Researcher: The target is the addiction module toxin RelE from Methylobacteriaceae: MRIYATSAFARLAGKEGVSDADLIDAVERAERGQIDGPIGKLLIKQRIARPAQGRARGFRAILAHKVGEVVVFLYLFPKSARANLTGPERAAYQDYAETLTRHTEADFARLVAERGWRQIG

The starting design is a 67-residue minibinder: SERERIEAKRAKRGMKFFRDAAKDAIKDGDDEEVEDYMSQFEDMVFFYKGGPEKYEKLKAEVDKLRQ

Co-folded model of the target and the binder:
Amino acid sequence: MRIYATSAFARLAGKEGVSDADLIDAVERAERGQIDGPIGKLLIKQRIARPAQGRARGFRAILAHKVGEVVVFLYLFPKSARANLTGPERAAYQDYAETLTRHTEADFARLVAERGWRQIG
Amino acid sequence: SERERIEAKRAKRGMKFFRDAAKDAIKDGDDEEVEDYMSQFEDMVFFYKGGPEKYEKLKAEVDKLRQ
């Protein structure tokens, strides 16, 4: 299982104090089918626990998820912000997810090296 | 091929969305959100095969938002 975060997601996660362990937990739950919900082909909404803050529900994130193969964290909803994508946003992230989940490990390594993406785990 | 045309159309649609989201963030004065949306736009251009050349005009439009 390969786990990546876009540079934008990694910056937001760092700002909000979301650890790599929190992200790995979210992926492990998603691999078992425990998700906040599907929102399109290969696109899910997933809860990320914030144990440092003792929160009842934590953050929500948008993931491109190909079960058993790859996860890419695309967007982190701030706690005080909306909980759902708009229709146009969902379509854009759907397009992004379909593109990303068909790319090779070498393609992702290039994004990590050149675009500030992080590999997690 | 037909598959490649569909994928190009979807990629361009996503790029335009992130461009527009960056413009809205600029209006809201949210500099961090501007950076995040621009980064997602650039990633999508970069990730699409031949993207920087094929979407040169759209990329130039977005680059001007930083100025």

Where do they meet?

Modeller: Binder helix 1 lies along the target from Pro88 to Arg102. Helix 2 and the following loop reach target residues including Arg11, Tyr93, Tyr96, Leu111, Arg115 and Trp117. All structures and outcomes here are computed, with predictions judged at the interface, rather than measured.

Researcher: Would Glu32 to Ala make the binder a stronger or a weaker candidate?

Modeller: Neither; it is predicted to be equivalent. Glu32, in helix 2, forms a salt bridge with target Lys15, while alanine has no lasting contact. The bridge seems dispensable, and the starting design remains the running best.

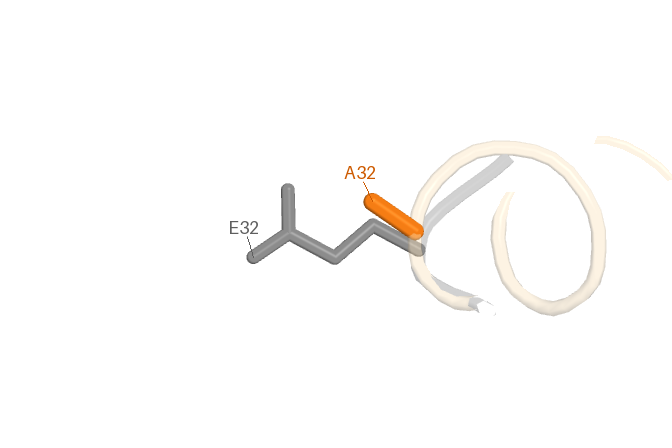
Glu32 to Ala, with the old binder overlaid on the new pose and no target residue near enough to draw; close-ups show old side chains gray, new ones orange and target residues blue. Each close-up shows one of several predicted models, with close polar atoms joined by dashes; only those that persist from model to model count as bonds in the text.

Researcher: Do Glu32 to Asp and Phe46 to Gly together do anything to binding?

Modeller: Not really, the pair is modelled as neutral. Aspartate keeps the bridge to target Lys15. In the loop, Phe46 rests against target Arg110, Leu111, Glu114 and Arg115, whereas glycine only grazes Arg110. That ring may contribute less than its contacts suggest.

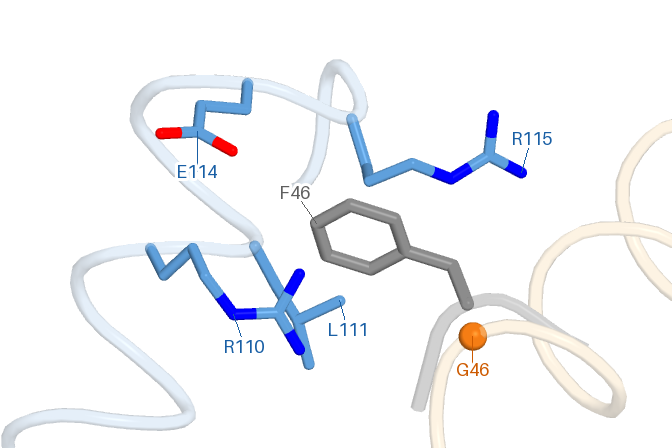
Phe46 to Gly, with target Arg110, Leu111, Glu114 and Arg115.

Researcher: Say we introduce Arg13 to Gln and Phe47 to Lys. Gain, loss or no real change?

Modeller: A predicted loss, with no reliable placement of the binder. Arg13 in helix 1 pairs with target Asp95, and Phe47 in the loop nestles among target Thr99, Leu100, His103 and Leu111. A charge probably suits that largely nonpolar patch poorly, but either mutation could be responsible.

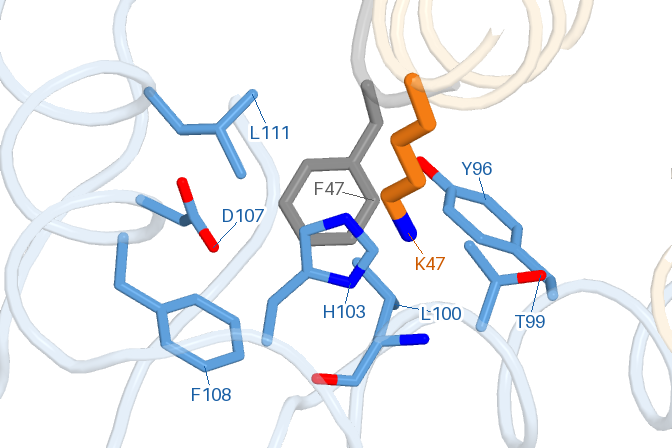
Phe47 to Lys, overlaid on the earlier pose, with target Thr99, Leu100, His103 and Leu111.

Researcher: Would Phe46 to Asn be stronger or weaker?

Modeller: Neither, by prediction. Asparagine trades the ring's broad packing for contact and a hydrogen bond with target Arg115, again suggesting that a ring is optional here.

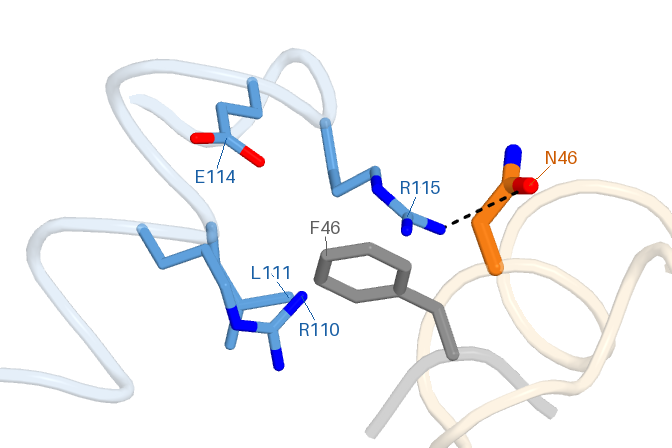
Phe46 to Asn, with target Arg110, Leu111, Glu114 and Arg115.

Researcher: Does combining Arg13 to Ser with Gln40 to Glu affect binding?

Modeller: Yes, it weakens predicted binding and leaves the pose uncertain. Serine cannot form the salt bridge with target Asp95. Gln40, in helix 2, lies against target Tyr93 and hydrogen-bonds to it, and a charge may be costly to bury there. This step cannot separate the two effects.

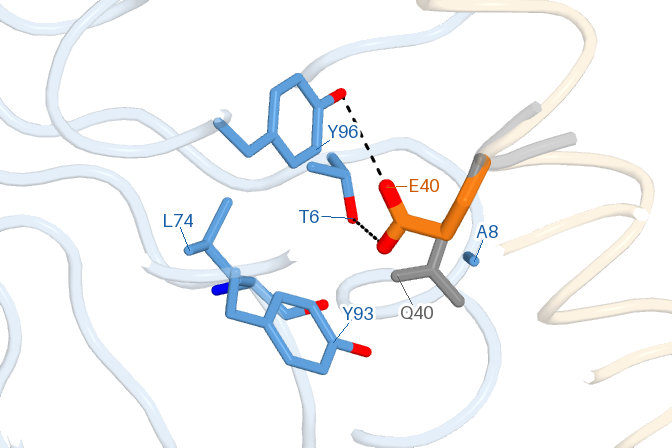
Gln40 to Glu, with target Thr6, Leu74 and Tyr93.

Researcher: Suppose we make Phe18 to Ser and Asp43 to Asn. Gain, loss or neither?

Modeller: A computed loss, without a dependable pose. Phe18 in helix 1 touches target Tyr93, while Asp43 in helix 2 makes a salt bridge with target Arg115 and a hydrogen bond with Trp117. Losing the ring, the charge or both could explain it.

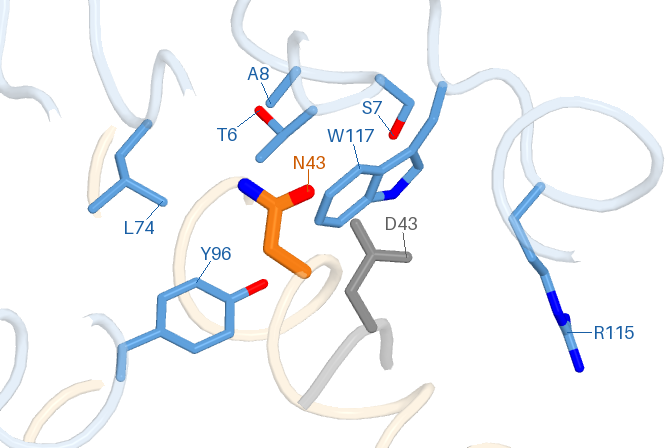
Asp43 to Asn, with target Arg115 and Trp117.

Researcher: Would Phe17 to Lys with Asp43 to Gln be stronger or weaker?

Modeller: Weaker, the prediction suggests, and no clear binding arrangement emerges. Lysine puts a charge where Phe17, in helix 1, covers target Pro88, Glu89 and Ala92. Glutamine removes the charge facing target Arg115. Either might hurt.

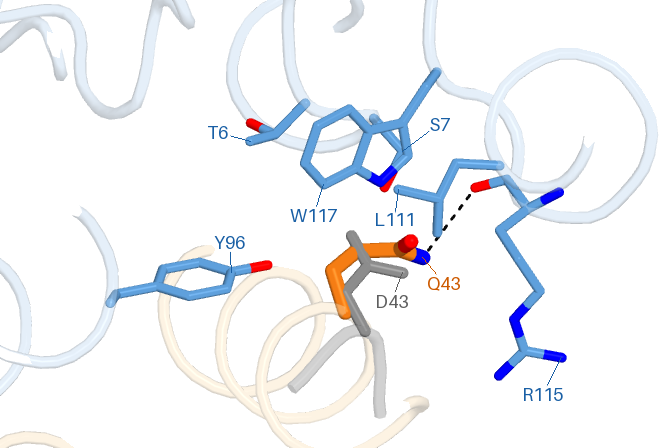
Asp43 to Gln, with target Arg115 and Trp117.

Researcher: Does Asp43 to Tyr alone do anything?

Modeller: Yes, modelled binding weakens, and the binder cannot be placed with confidence. This isolates position 43: a short acid seems to suit target Arg115 and Trp117 better than a bulky neutral ring does.

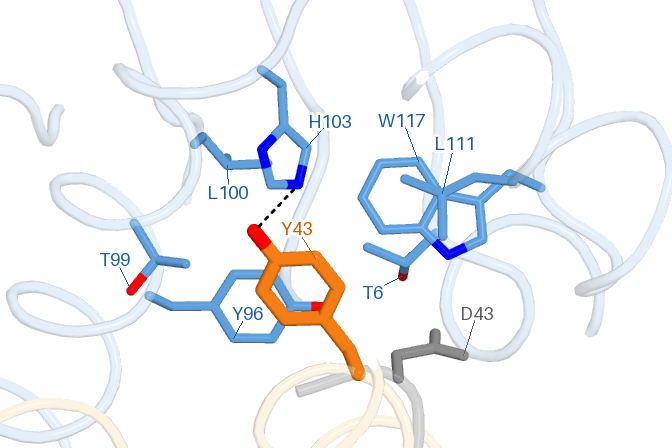
Asp43 to Tyr, with target Tyr96, Leu111 and Trp117.

Researcher: Say we engineer in Arg10 to Leu. Gain, loss or no real change?

Modeller: A large predicted gain, making this the running best. In helix 1, Arg10 touches target Asp95 and pairs with Glu98. Leucine gives up that bridge but packs against target Asp95, Tyr96 and Thr99, plausibly a snugger fit. Nearby, binder Glu2 replaces Glu7 as the partner of target Arg102, and binder Arg3 no longer sits near that like charge, which may also help.

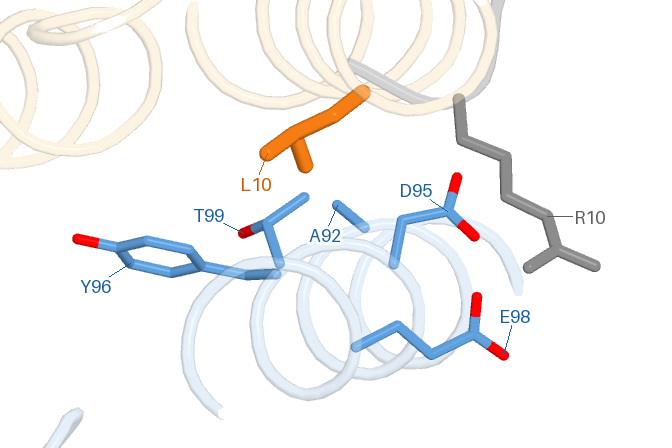
Arg10 to Leu, with target Asp95, Tyr96, Glu98 and Thr99.

Researcher: With Leu10 carried forward, would Glu32 to Ala be stronger or weaker?

Modeller: Neither; the predictions are about level, so Glu32 stays. Here it bridges both target Arg11 and Lys15, while alanine just brushes Arg11. Competition from water may leave those bridges worth little.

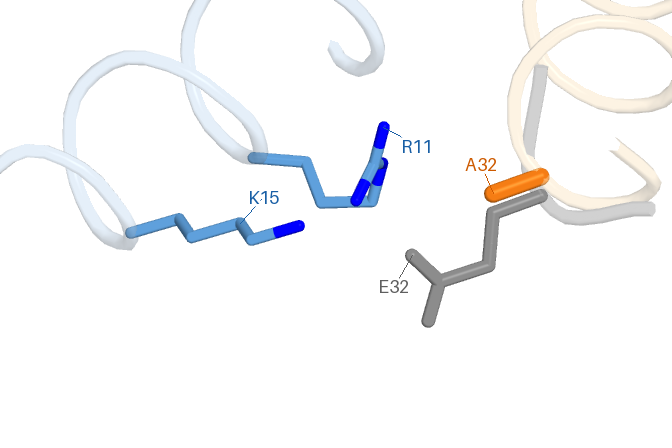
Glu32 to Ala, with target Arg11 and Lys15.

Researcher: Does Phe46 to Tyr change binding at all?

Modeller: Yes, it is predicted to weaken it greatly, with no trustworthy pose. Since smaller residues are tolerated in the starting design, the added hydroxyl may lack room against target Arg110, Leu111, Glu114 and Arg115, though the contacts don't establish that.

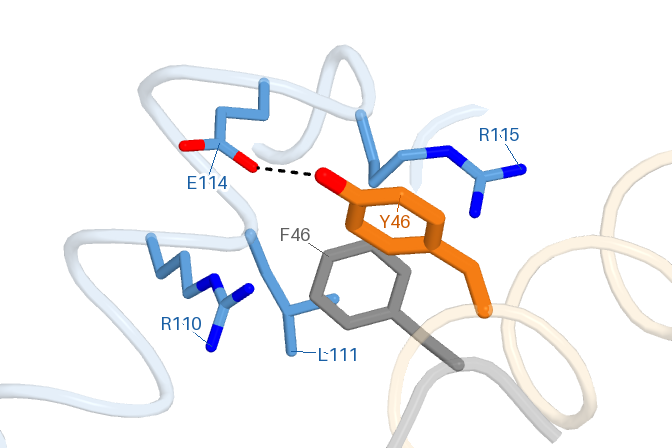
Phe46 to Tyr, with target Arg110, Leu111, Glu114 and Arg115.

Researcher: And Phe47 to Tyr: gain, loss or neither?

Modeller: A large computed loss. Phe47 now sits among target His103, Asp107, Arg110 and Leu111, and tyrosine retains only Leu111. Helix 2 contacts change too, with binder Ser39 swapping hydrogen bonds to target Ser7 and Arg115 for one to Arg11. The pocket seems to accommodate a polar tip poorly.

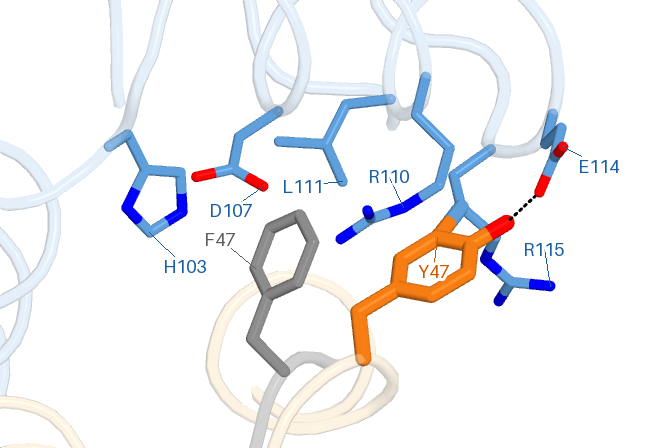
Phe47 to Tyr, with target His103, Asp107, Arg110 and Leu111.

Researcher: Would Asp43 to Ala plus Met44 to Ser be stronger or weaker?

Modeller: Much weaker in the prediction, and the pose is unresolved. Alanine cannot make aspartate's polar bonds to target Arg115 and Trp117. Next door, serine lacks the long nonpolar chain that Met44 lays against target Tyr96. Their separate costs are unknown.

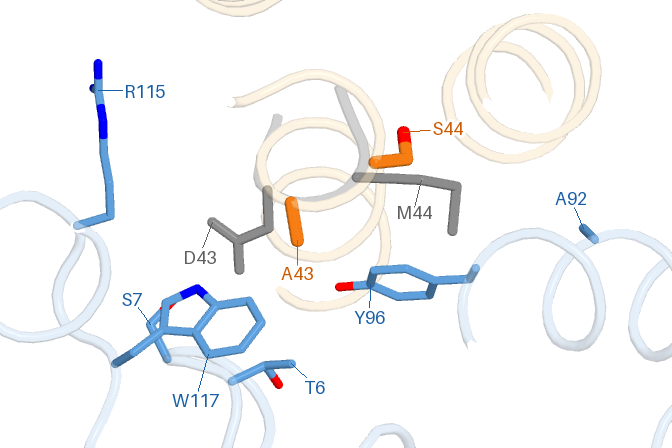
Asp43 to Ala and Met44 to Ser, with target Tyr96, Arg115 and Trp117.

Researcher: Do Leu10 to Glu and Phe17 to Leu together do anything?

Modeller: Yes, they strengthen predicted binding, and both enter the running best. Glu10 loses leucine's contacts with target Asp95 and Tyr96 but still touches Thr99, adding a hydrogen bond to it and a salt bridge to Arg102. Leu17 meets target Ala91, Ala92 and Asp95, where Phe17 reaches only Glu89 in the previous design. The pose shifts, bringing binder Phe18 onto target Ala92 and Tyr96, though binder Ser39 loses hydrogen bonds. Neither mutation can take the credit alone.

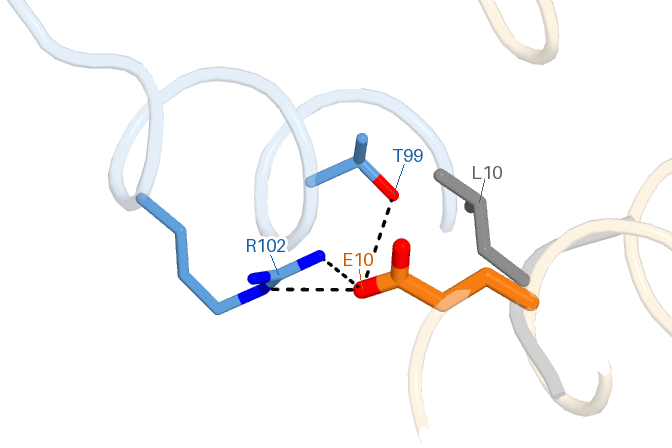
Leu10 to Glu, with the old binder overlaid on the new pose, beside target Thr99 and Arg102.

Researcher: Say we add Glu42 to Phe and Phe47 to Tyr. Gain, loss or no real change?

Modeller: A large modelled loss. In helix 2, Phe42 touches target Ser7 and Arg115 but forfeits glutamate's bridge to Arg115. Tyr47 keeps target Leu111 and gains Thr99, leaving His103, Asp107 and Arg110. The binder also shifts, drawing its Leu17 off target Ala91 and Ala92. Both mutations may contribute.

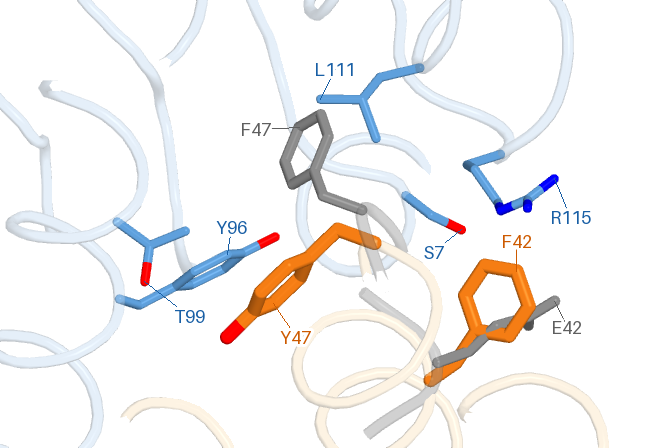
Glu42 to Phe and Phe47 to Tyr, with the old binder overlaid on the new pose, beside target Ser7, Thr99, Leu111 and Arg115.

Researcher: Would Phe47 to Tyr alone make this running best stronger or weaker?

Modeller: Much weaker, by prediction, with no convincing pose. The hydroxyl is enough to cause a large loss even with Glu42 intact, probably by spoiling the ring's fit beside target His103 and Leu111.

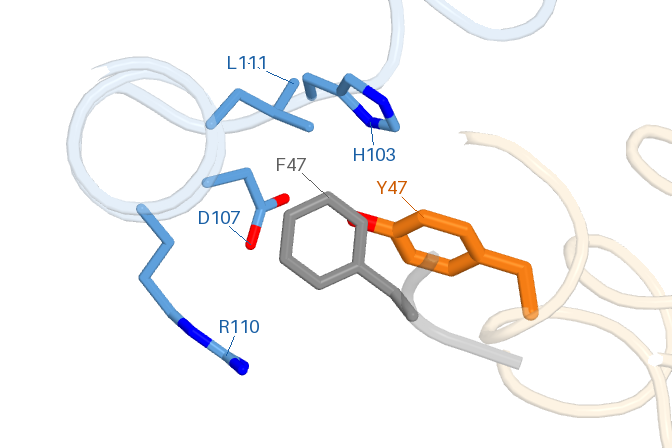
Phe47 to Tyr, overlaid on the earlier pose, with target His103, Asp107, Arg110 and Leu111.

Researcher: Does Asp20 to Trp do anything to binding?

Modeller: Yes, it is expected to weaken it. Both side chains reach from helix 1 to target Pro88, so the larger one finds no new partner. Binder Asp24 also loses its hydrogen bond to target Thr86, perhaps displaced by the bulk.

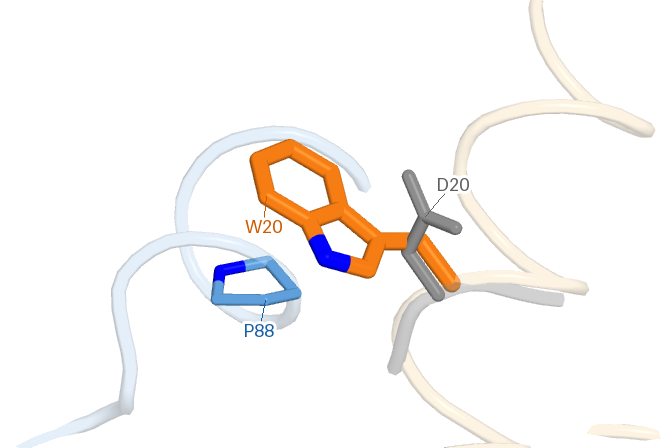
Asp20 to Trp, with target Pro88.

Researcher: Which design is best overall?

Modeller: The one carrying Arg10 to Glu and Phe17 to Leu, predicted to be far better than the start, with a confidently modelled interface: SERERIEAKEAKRGMKLFRDAAKDAIKDGDDEEVEDYMSQFEDMVFFYKGGPEKYEKLKAEVDKLRQ

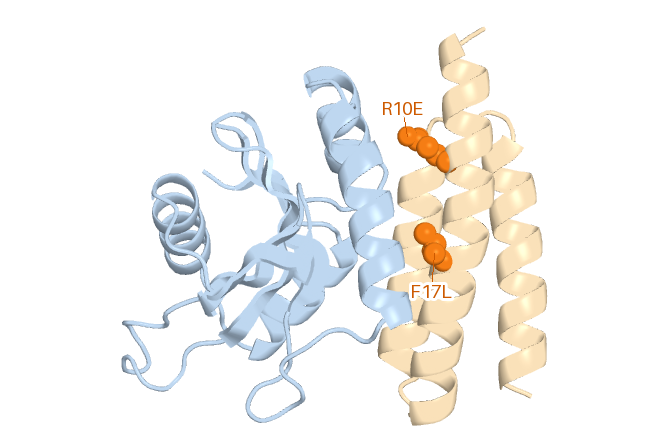
The final complex, with the target pale blue, the binder pale orange, and its changed side chains, Glu10 and Leu17, as orange spheres.

Researcher: So what does this target want from a binder?

Modeller: The predictions favor a short acid at binder position 43, facing target Arg115 and Trp117, and phenylalanine at 47, against target His103 and Leu111. At 10 they favor a side chain that engages target Thr99: leucine or, better still, glutamate reaching target Arg102 when paired with leucine at 17. Binder Arg13, Phe18, Gln40, Glu42 and Met44 are sensible to keep, though the evidence comes only from paired mutations.

Binder position 32 tolerates losing its charge, and 46 tolerates smaller residues. The predictions argue against tyrosine at 43, 46 or 47, and against tryptophan at 20.